An aspartate on a strand of the target, a bacterial DNA polymerase subunit beta, lay where the starting nanobody's CDR2 and CDR3 loops converged. Around it were other acidic residues, a hydrophobic helix face and a stretch bearing arginines. All structures and effects on binding here were computed rather than measured, and may be mistaken.

Target sequence: MRAYIWDIPIPQQRVRDFCQRWKIAELSLFGSVLREDFGPDSDVDVLVTFSNDAQWSLYEWVEMIAELREIFGRDVDLLSRQSLRNPFRRHEILKTRETLYAA

Starting nanobody: QVQLQESGGGLVQAGGSLTLSCAVSGLTFSDYGMGWFRQAPGKEREFVAAIRSSGSRTYYTDSVKGRFTISRDNAKNTVFLQMNSLKPEDTAVYYCAAGVSIWFLIDSDNPGLLYWGQGTQVTVSS

Modelled complex:
Amino acid sequence: MRAYIWDIPIPQQRVRDFCQRWKIAELSLFGSVLREDFGPDSDVDVLVTFSNDAQWSLYEWVEMIAELREIFGRDVDLLSRQSLRNPFRRHEILKTRETLYAA
Amino acid sequence: QVQLQESGGGLVQAGGSLTLSCAVSGLTFSDYGMGWFRQAPGKEREFVAAIRSSGSRTYYTDSVKGRFTISRDNAKNTVFLQMNSLKPEDTAVYYCAAGVSIWFLIDSDNPGLLYWGQGTQVTVSS
Repeated sequence: MRAYIWDIPIPQQRVRDFCQRWKIAELSLFGSVLREDFGPDSDVDVLVTFSNDAQWSLYEWVEMIAELREIFGRDVDLLSRQSLRNPFRRHEILKTRETLYAA
Repeated sequence: QVQLQESGGGLVQAGGSLTLSCAVSGLTFSDYGMGWFRQAPGKEREFVAAIRSSGSRTYYTDSVKGRFTISRDNAKNTVFLQMNSLKPEDTAVYYCAAGVSIWFLIDSDNPGLLYWGQGTQVTVSS
């Protein structure tokens, strides 16, 4: 697992603990954080795959995103693989992602 | 309690312009992506435009690209949709929406993950 993506430190233990608590089987980064167009105002795009028994309401999504913001020290936009419906966007994200955690 | 209140709708001639506004309360506005959807009579609600919480990136459906501009003022908790070169096919009820992730606005089929406004009617006459 990378220690940094651009100037964002990756606290590996915090990521692992987060994924275990939220029943996340895989956590990946995608989008501009992996490219040269990432800047000081860019959000970190995070893709998660939940375990089959995870069912989270909007309240839990707000909590997950708040925790991820603390972990990465930046704004985060969180996407679930299970809710990703556009097939062209799905293909591009899955092809280009950088995985930080896998169960 | 979260409230989204649209304003600025009305009747306009084809080729004209309107600015929609959406005032938001009851949430930390700077943590939310904002978007506009529209629903014409007898049709499904469709995505129009979205803007990330920071304002750093915008998204548009193809049919409005180059004519509509989404913007936000985080100090005033307000999102805007500037609509130029209006066409009769833009006639719809326009809804403001808030999502804690931009992905709820632009790549989600679950409207229950969004906060919604009540809608404002835009009518474009030929």

Numbering runs sequentially along each chain, not by an antibody scheme, making that aspartate Asp77. Every change was made to the binder, and each trial was built on and compared with the incumbent, the best design so far.

## Trial 1: Ile102

Changing isoleucine 102 to valine, in CDR3, brought a large predicted loss. Ile102 had rested against target Asp77 and hydrogen-bonded to it through the backbone. The variant could not be placed reliably on the target, so the contacts did not explain why one methylene mattered so much.

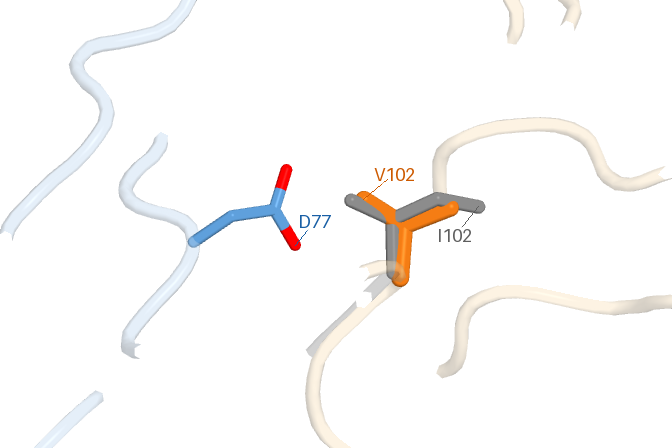
Isoleucine 102 to valine beside target Asp77, with the old side chain gray, the new one orange and the target's residues blue. Here and below, any dashes link polar atoms that lie close in one sampled model; the description keeps to bonds found in a majority of the models.

## Trial 2: Tyr32

With tyrosine 32 changed to phenylalanine in CDR1, the modelled interface deteriorated. Tyr32 had only grazed target Val62, and Phe32 held no lasting contact, although binder Val100 gained packing on target Leu58. The hydroxyl may have supported the loop, but the contacts offered no clear cause.

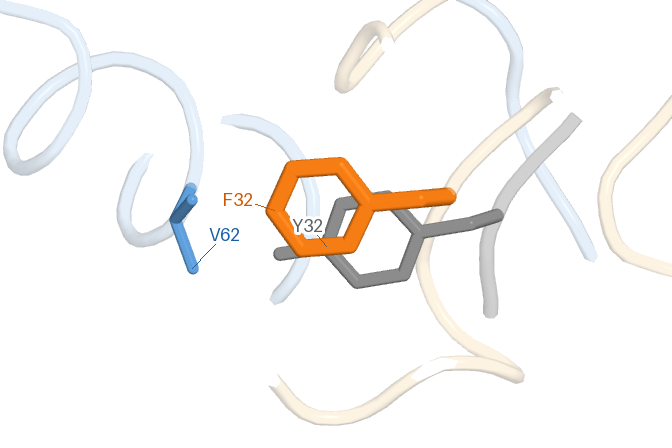
Tyrosine 32 to phenylalanine, with target Val62.

## Trial 3: Ser54 and Asp109

Serine 54 to threonine in CDR2 and aspartate 109 to serine in CDR3 together left predicted affinity about level, and the incumbent stayed. Either residue at 54 only brushed target Asp41, Asp43 and Asp75. Ser109 kept the packing on target Arg85 and replaced the salt bridge with a hydrogen bond, perhaps an adequate substitute.

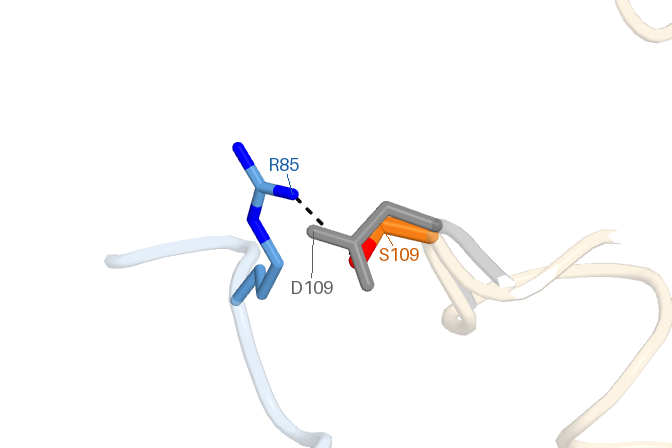
Aspartate 109 to serine, with target Arg85.

## Trial 4: Tyr115

The design changing tyrosine 115 to lysine, at the end of CDR3, was predicted to bind worse. The ring had lain against Leu58 on the target helix, whereas lysine found no steady partner. A flexible, charged side chain was probably a poor cover for that leucine.

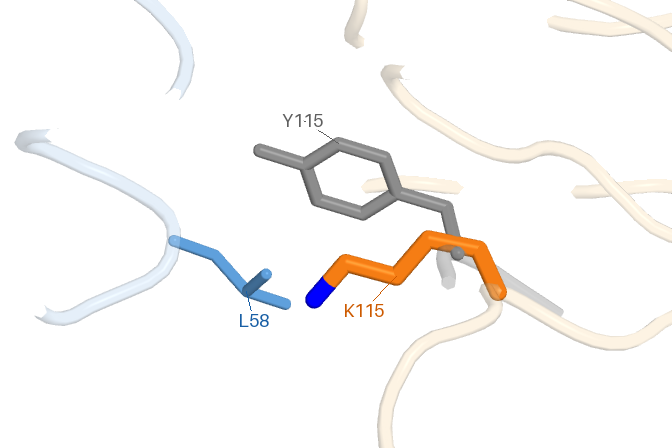
Tyrosine 115 to lysine, with target Leu58.

## Trial 5: Asp31 and Ser54

Aspartate 31 to isoleucine in CDR1, paired with serine 54 to threonine, lowered predicted affinity. Ile31 packed against target Val62 and Arg69 but gave up the salt bridge and backbone hydrogen bond to that arginine. Thr54 hydrogen-bonded to target Asp43 and leaned on Asp75, while binder Trp103 lost its hold on target Asp45. The lost polar contacts may have outweighed the new ones, though neither change could be blamed alone.

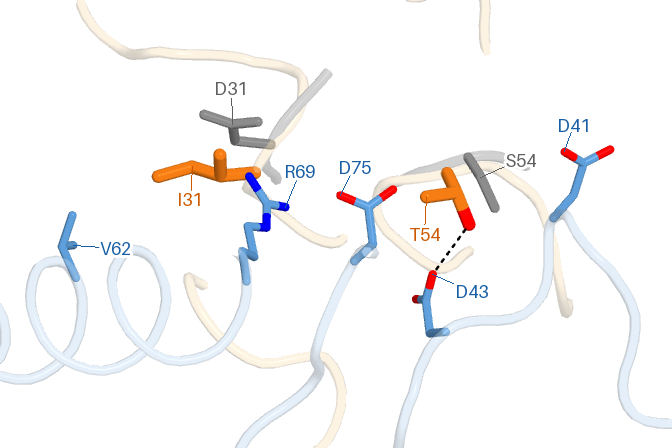
Aspartate 31 to isoleucine and serine 54 to threonine, with target Asp41, Asp43, Val62, Arg69 and Asp75.

## Trial 6: Leu113

A large predicted loss followed the change of leucine 113 to isoleucine in CDR3. Leu113 had packed against target Leu58, and its isomer yielded no dependable binding arrangement. With size and hydrophobicity conserved, branching nearer the backbone may have disturbed the loop.

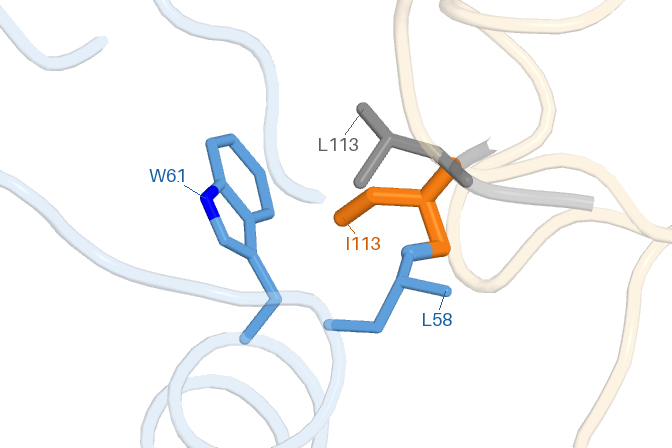
Leucine 113 to isoleucine, with target Leu58 and Trp61.

## Trial 7: Trp103

When tryptophan 103 was changed to glycine, the modelled interface deteriorated sharply. This CDR3 indole had nestled among target Phe30, Asp45, Asp77, Leu79 and Arg89, hydrogen-bonding to Asp45. Without it, the binder's placement became uncertain. A broad ring bearing a hydrogen-bond donor appeared well suited to this partly greasy, partly charged patch.

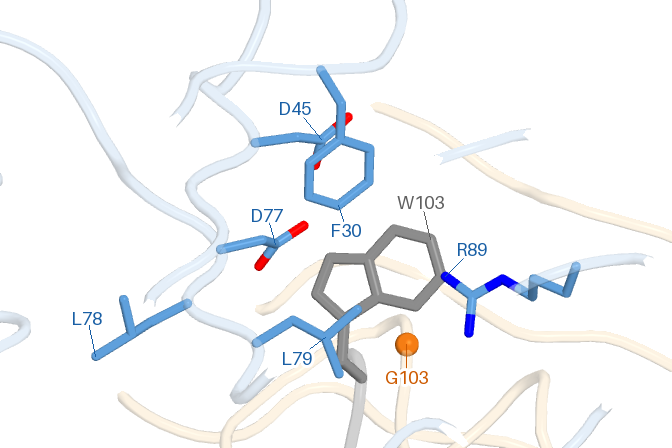
Tryptophan 103 to glycine, with target Phe30, Asp45, Asp77, Leu78, Leu79 and Arg89.

## Trial 8: Ser53

Predicted affinity was much lower after serine 53 was changed to tyrosine in CDR2. The serine had skimmed target Asp43 and Asp75. Tyrosine packed against target Arg69 and Asp75 and hydrogen-bonded to Arg69 and the Val76 backbone. However, binder Asp31 lost its packing and backbone bond to that arginine, and binder Val100 left target Ile65. The bulky ring seemed to win its contacts at the expense of existing ones.

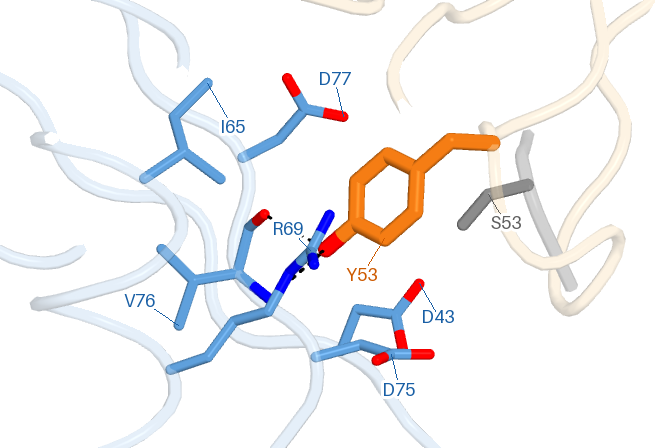
Serine 53 to tyrosine, with target Asp43, Ile65, Arg69, Asp75, Val76 and Asp77.

## Trial 9: Asp31 and Val100

Aspartate 31 to asparagine, paired with valine 100 to alanine in CDR3, gave a predicted gain, and both entered the incumbent. Asn31 still lay against target Arg69, without the salt bridge or backbone bond. Ala100 only grazed target Val62 and Ile65, where valine had packed. Meanwhile, binder Ser101 settled onto target Asp77 and Leu78, and binder Phe104 reached target Ile65. The smaller alanine may have let CDR3 seat more closely, but neither change was tested alone.

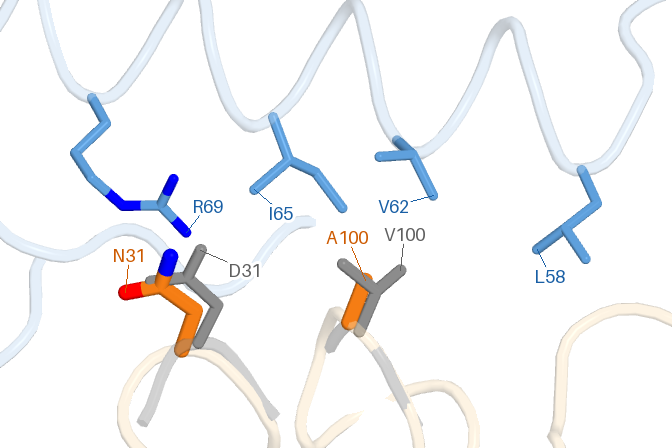
Valine 100 to alanine and aspartate 31 to asparagine, with target Leu58, Val62, Ile65 and Arg69.

## Trial 10: Ala100 and Phe104

Changing alanine 100 to serine and phenylalanine 104 to serine produced a design predicted to bind far worse. Ala100 had made only glancing contacts, while Phe104 had covered Trp61 and Ile65 on the target helix. No trustworthy complex emerged. Losing the aromatic cover was a plausible cause, although its effect could not be separated from that of the hydroxyl added at 100.

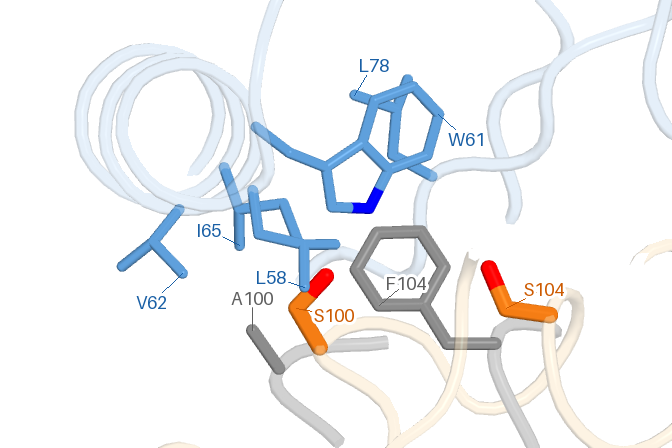
Alanine 100 to serine and phenylalanine 104 to serine, with target Leu58, Trp61, Val62, Ile65 and Leu78.

## Trial 11: Ser54 and Leu113

Serine 54 to threonine with leucine 113 to glutamine caused a large predicted loss. Leu113 had packed against target Leu58 and Trp61, but glutamine scarcely reached Leu58. The binder shifted, and although Thr54 hydrogen-bonded to target Asp75, binder Ser101 and Phe104 lost their recently gained packing. A polar amide facing the hydrophobic helix was the likelier culprit, since Thr54 had been tolerated in trial 3, albeit in another pairing.

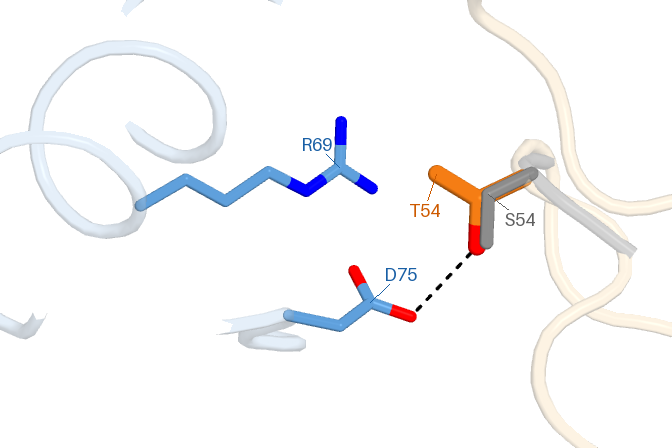
Serine 54 to threonine, with target Arg69 and Asp75 and the old binder overlaid on the new pose.

## Trial 12: Tyr115

With tyrosine 115 changed to tryptophan, the modelled interface improved, and this design became the incumbent. Both rings rested on target Leu58, so no new partner explained the result. The larger indole may have covered the leucine more fully, consistent with the earlier loss on introducing lysine.

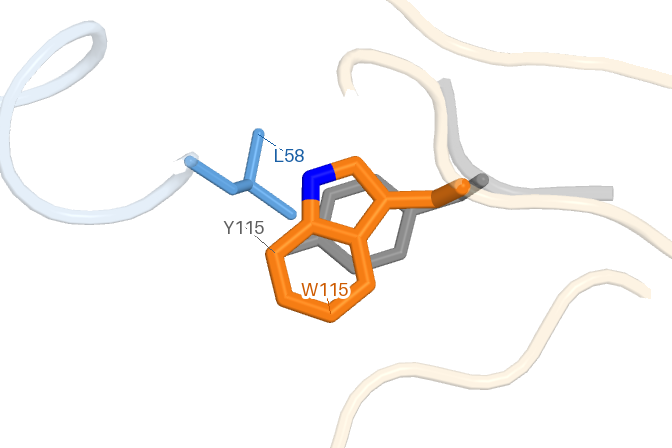
Tyrosine 115 to tryptophan, with target Leu58.

## Trial 13: Asp107

Changing aspartate 107 to glutamate in CDR3 gave higher predicted affinity and was carried forward. Asp107 had packed against target Leu84 and Arg89, forming a salt bridge with the latter. Glu107 kept the bridge and the Leu84 contact, packed against target Leu79 in place of Arg89, and hydrogen-bonded to the backbone of target Arg85 and Asn86. The extra methylene probably let the same charge reach the loop's backbone amides more comfortably.

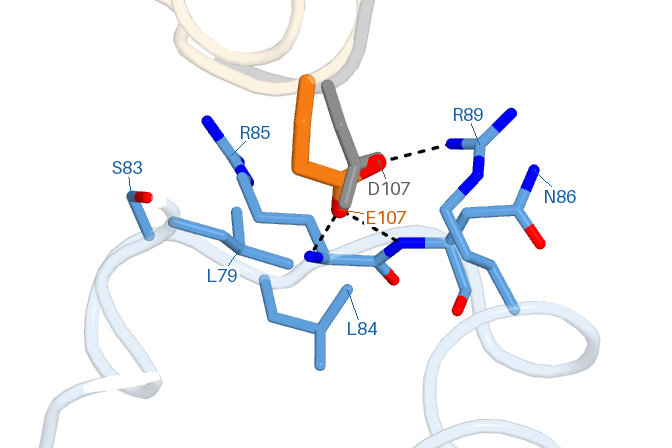
Aspartate 107 to glutamate, with target Leu79, Ser83, Leu84, Arg85, Asn86 and Arg89.

## Trial 14: Leu113

The variant changing leucine 113 to phenylalanine was predicted to bind worse. In this incumbent, Leu113 lay against target Trp61, and the ring reached Leu58 as well. Yet binder Trp103 lost its packing on target Leu78, as did binder Phe104 on target Ile65. The added bulk may have levered other parts of CDR3 away.

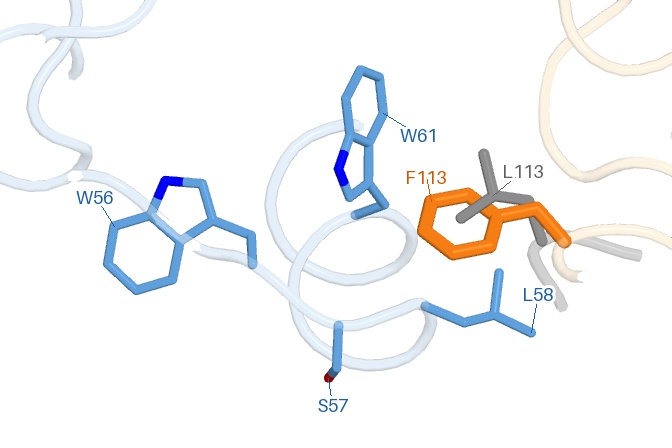
Leucine 113 to phenylalanine, with target Trp56, Ser57, Leu58 and Trp61.

## Trial 15: Arg52 and Glu107

Arginine 52 to serine in CDR2, together with glutamate 107 to aspartate, left predicted affinity far lower. Arg52 had formed salt bridges with target Asp43, Asp45 and Asp77, whereas serine merely brushed Asp43. Asp107 lacked the glutamate's backbone bonds and its bridge to target Arg89. Binder Arg57 took up bridges to target Asp45 and Asp77, apparently without compensating. Trial 13 suggested that the reversal at 107 contributed, but the cost of removing Arg52 was not isolated.

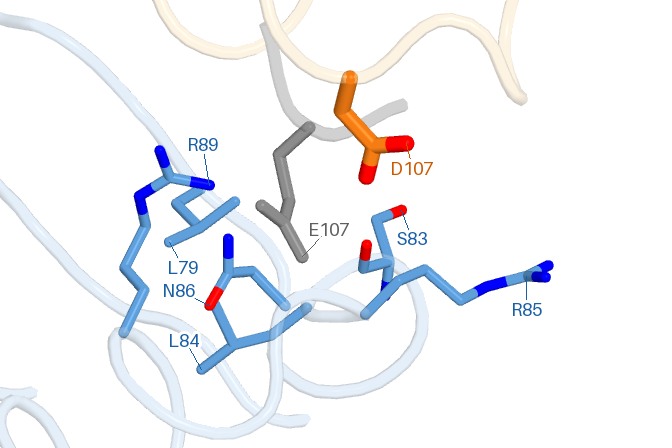
Glutamate 107 to aspartate, with target Leu79, Ser83, Leu84, Arg85, Asn86 and Arg89.

## Trial 16: Leu113

Leucine 113 to proline ended in a predicted loss. Proline did not hold the leucine's contact with target Trp61, and binder Trp115 came off target Leu58. Binder Pro111 and Leu114 took over those respective partners, and binder Asn110 made a backbone hydrogen bond to target Ser83. Proline's constrained backbone probably reshaped the loop into a poorer fit.

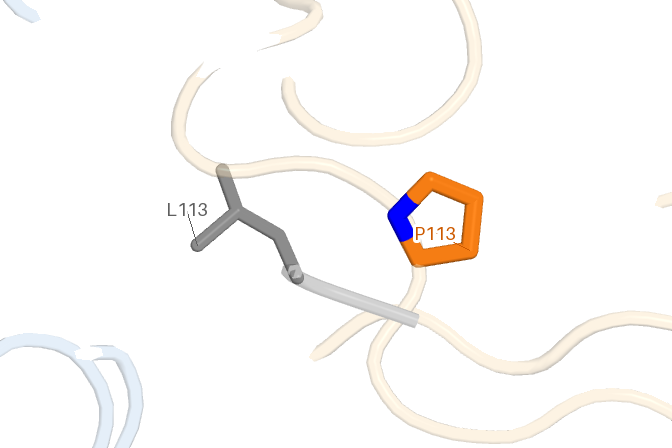
Leucine 113 to proline, with the old binder overlaid on the new pose and no target residue near enough to draw.

## The final design

The best design came from trial 13 and carried aspartate 31 to asparagine, valine 100 to alanine, aspartate 107 to glutamate and tyrosine 115 to tryptophan. It was predicted to bind far better than the start, with a confidently modelled interface.

Final nanobody: QVQLQESGGGLVQAGGSLTLSCAVSGLTFSNYGMGWFRQAPGKEREFVAAIRSSGSRTYYTDSVKGRFTISRDNAKNTVFLQMNSLKPEDTAVYYCAAGASIWFLIESDNPGLLWWGQGTQVTVSS

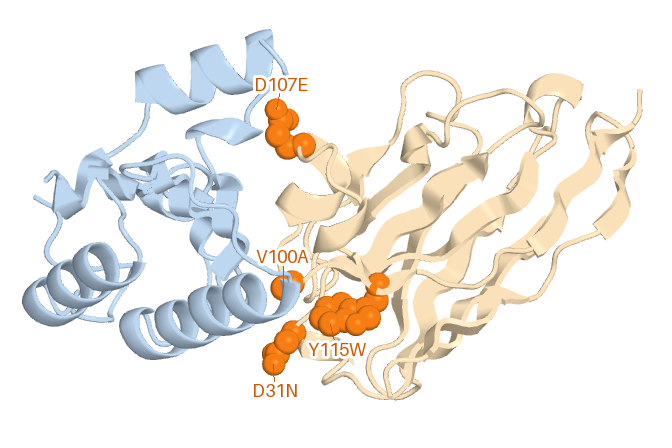
The whole final complex, with the target pale blue, the binder pale orange and side chains differing from the start as orange spheres.

The predictions favored an interface carried mainly by CDR3. Binder Ser101 and Ile102 hydrogen-bonded along the target strand at Leu78 and Asp77, and binder Trp103 supplied a large ring for the mixed patch alongside. The target helix was best met by hydrophobic binder residues: phenylalanine at 104, leucine at 113 and tryptophan at 115. A small alanine at 100 was favored in combination with asparagine at 31.

The favored designs also matched charges, with binder Arg52 facing the target's aspartate cluster and binder Glu107 reaching target Arg89 and the nearby loop backbone. The acid at binder position 109 appeared more negotiable. The predictions argued against trimming Ile102 or Trp103, removing the hydroxyl of Tyr32, putting polar residues at the binder's hydrophobic helix contacts, or altering the shape of Leu113. They also disfavored bulky rings at binder positions 53 and 113, where new contacts came with the loss of established ones.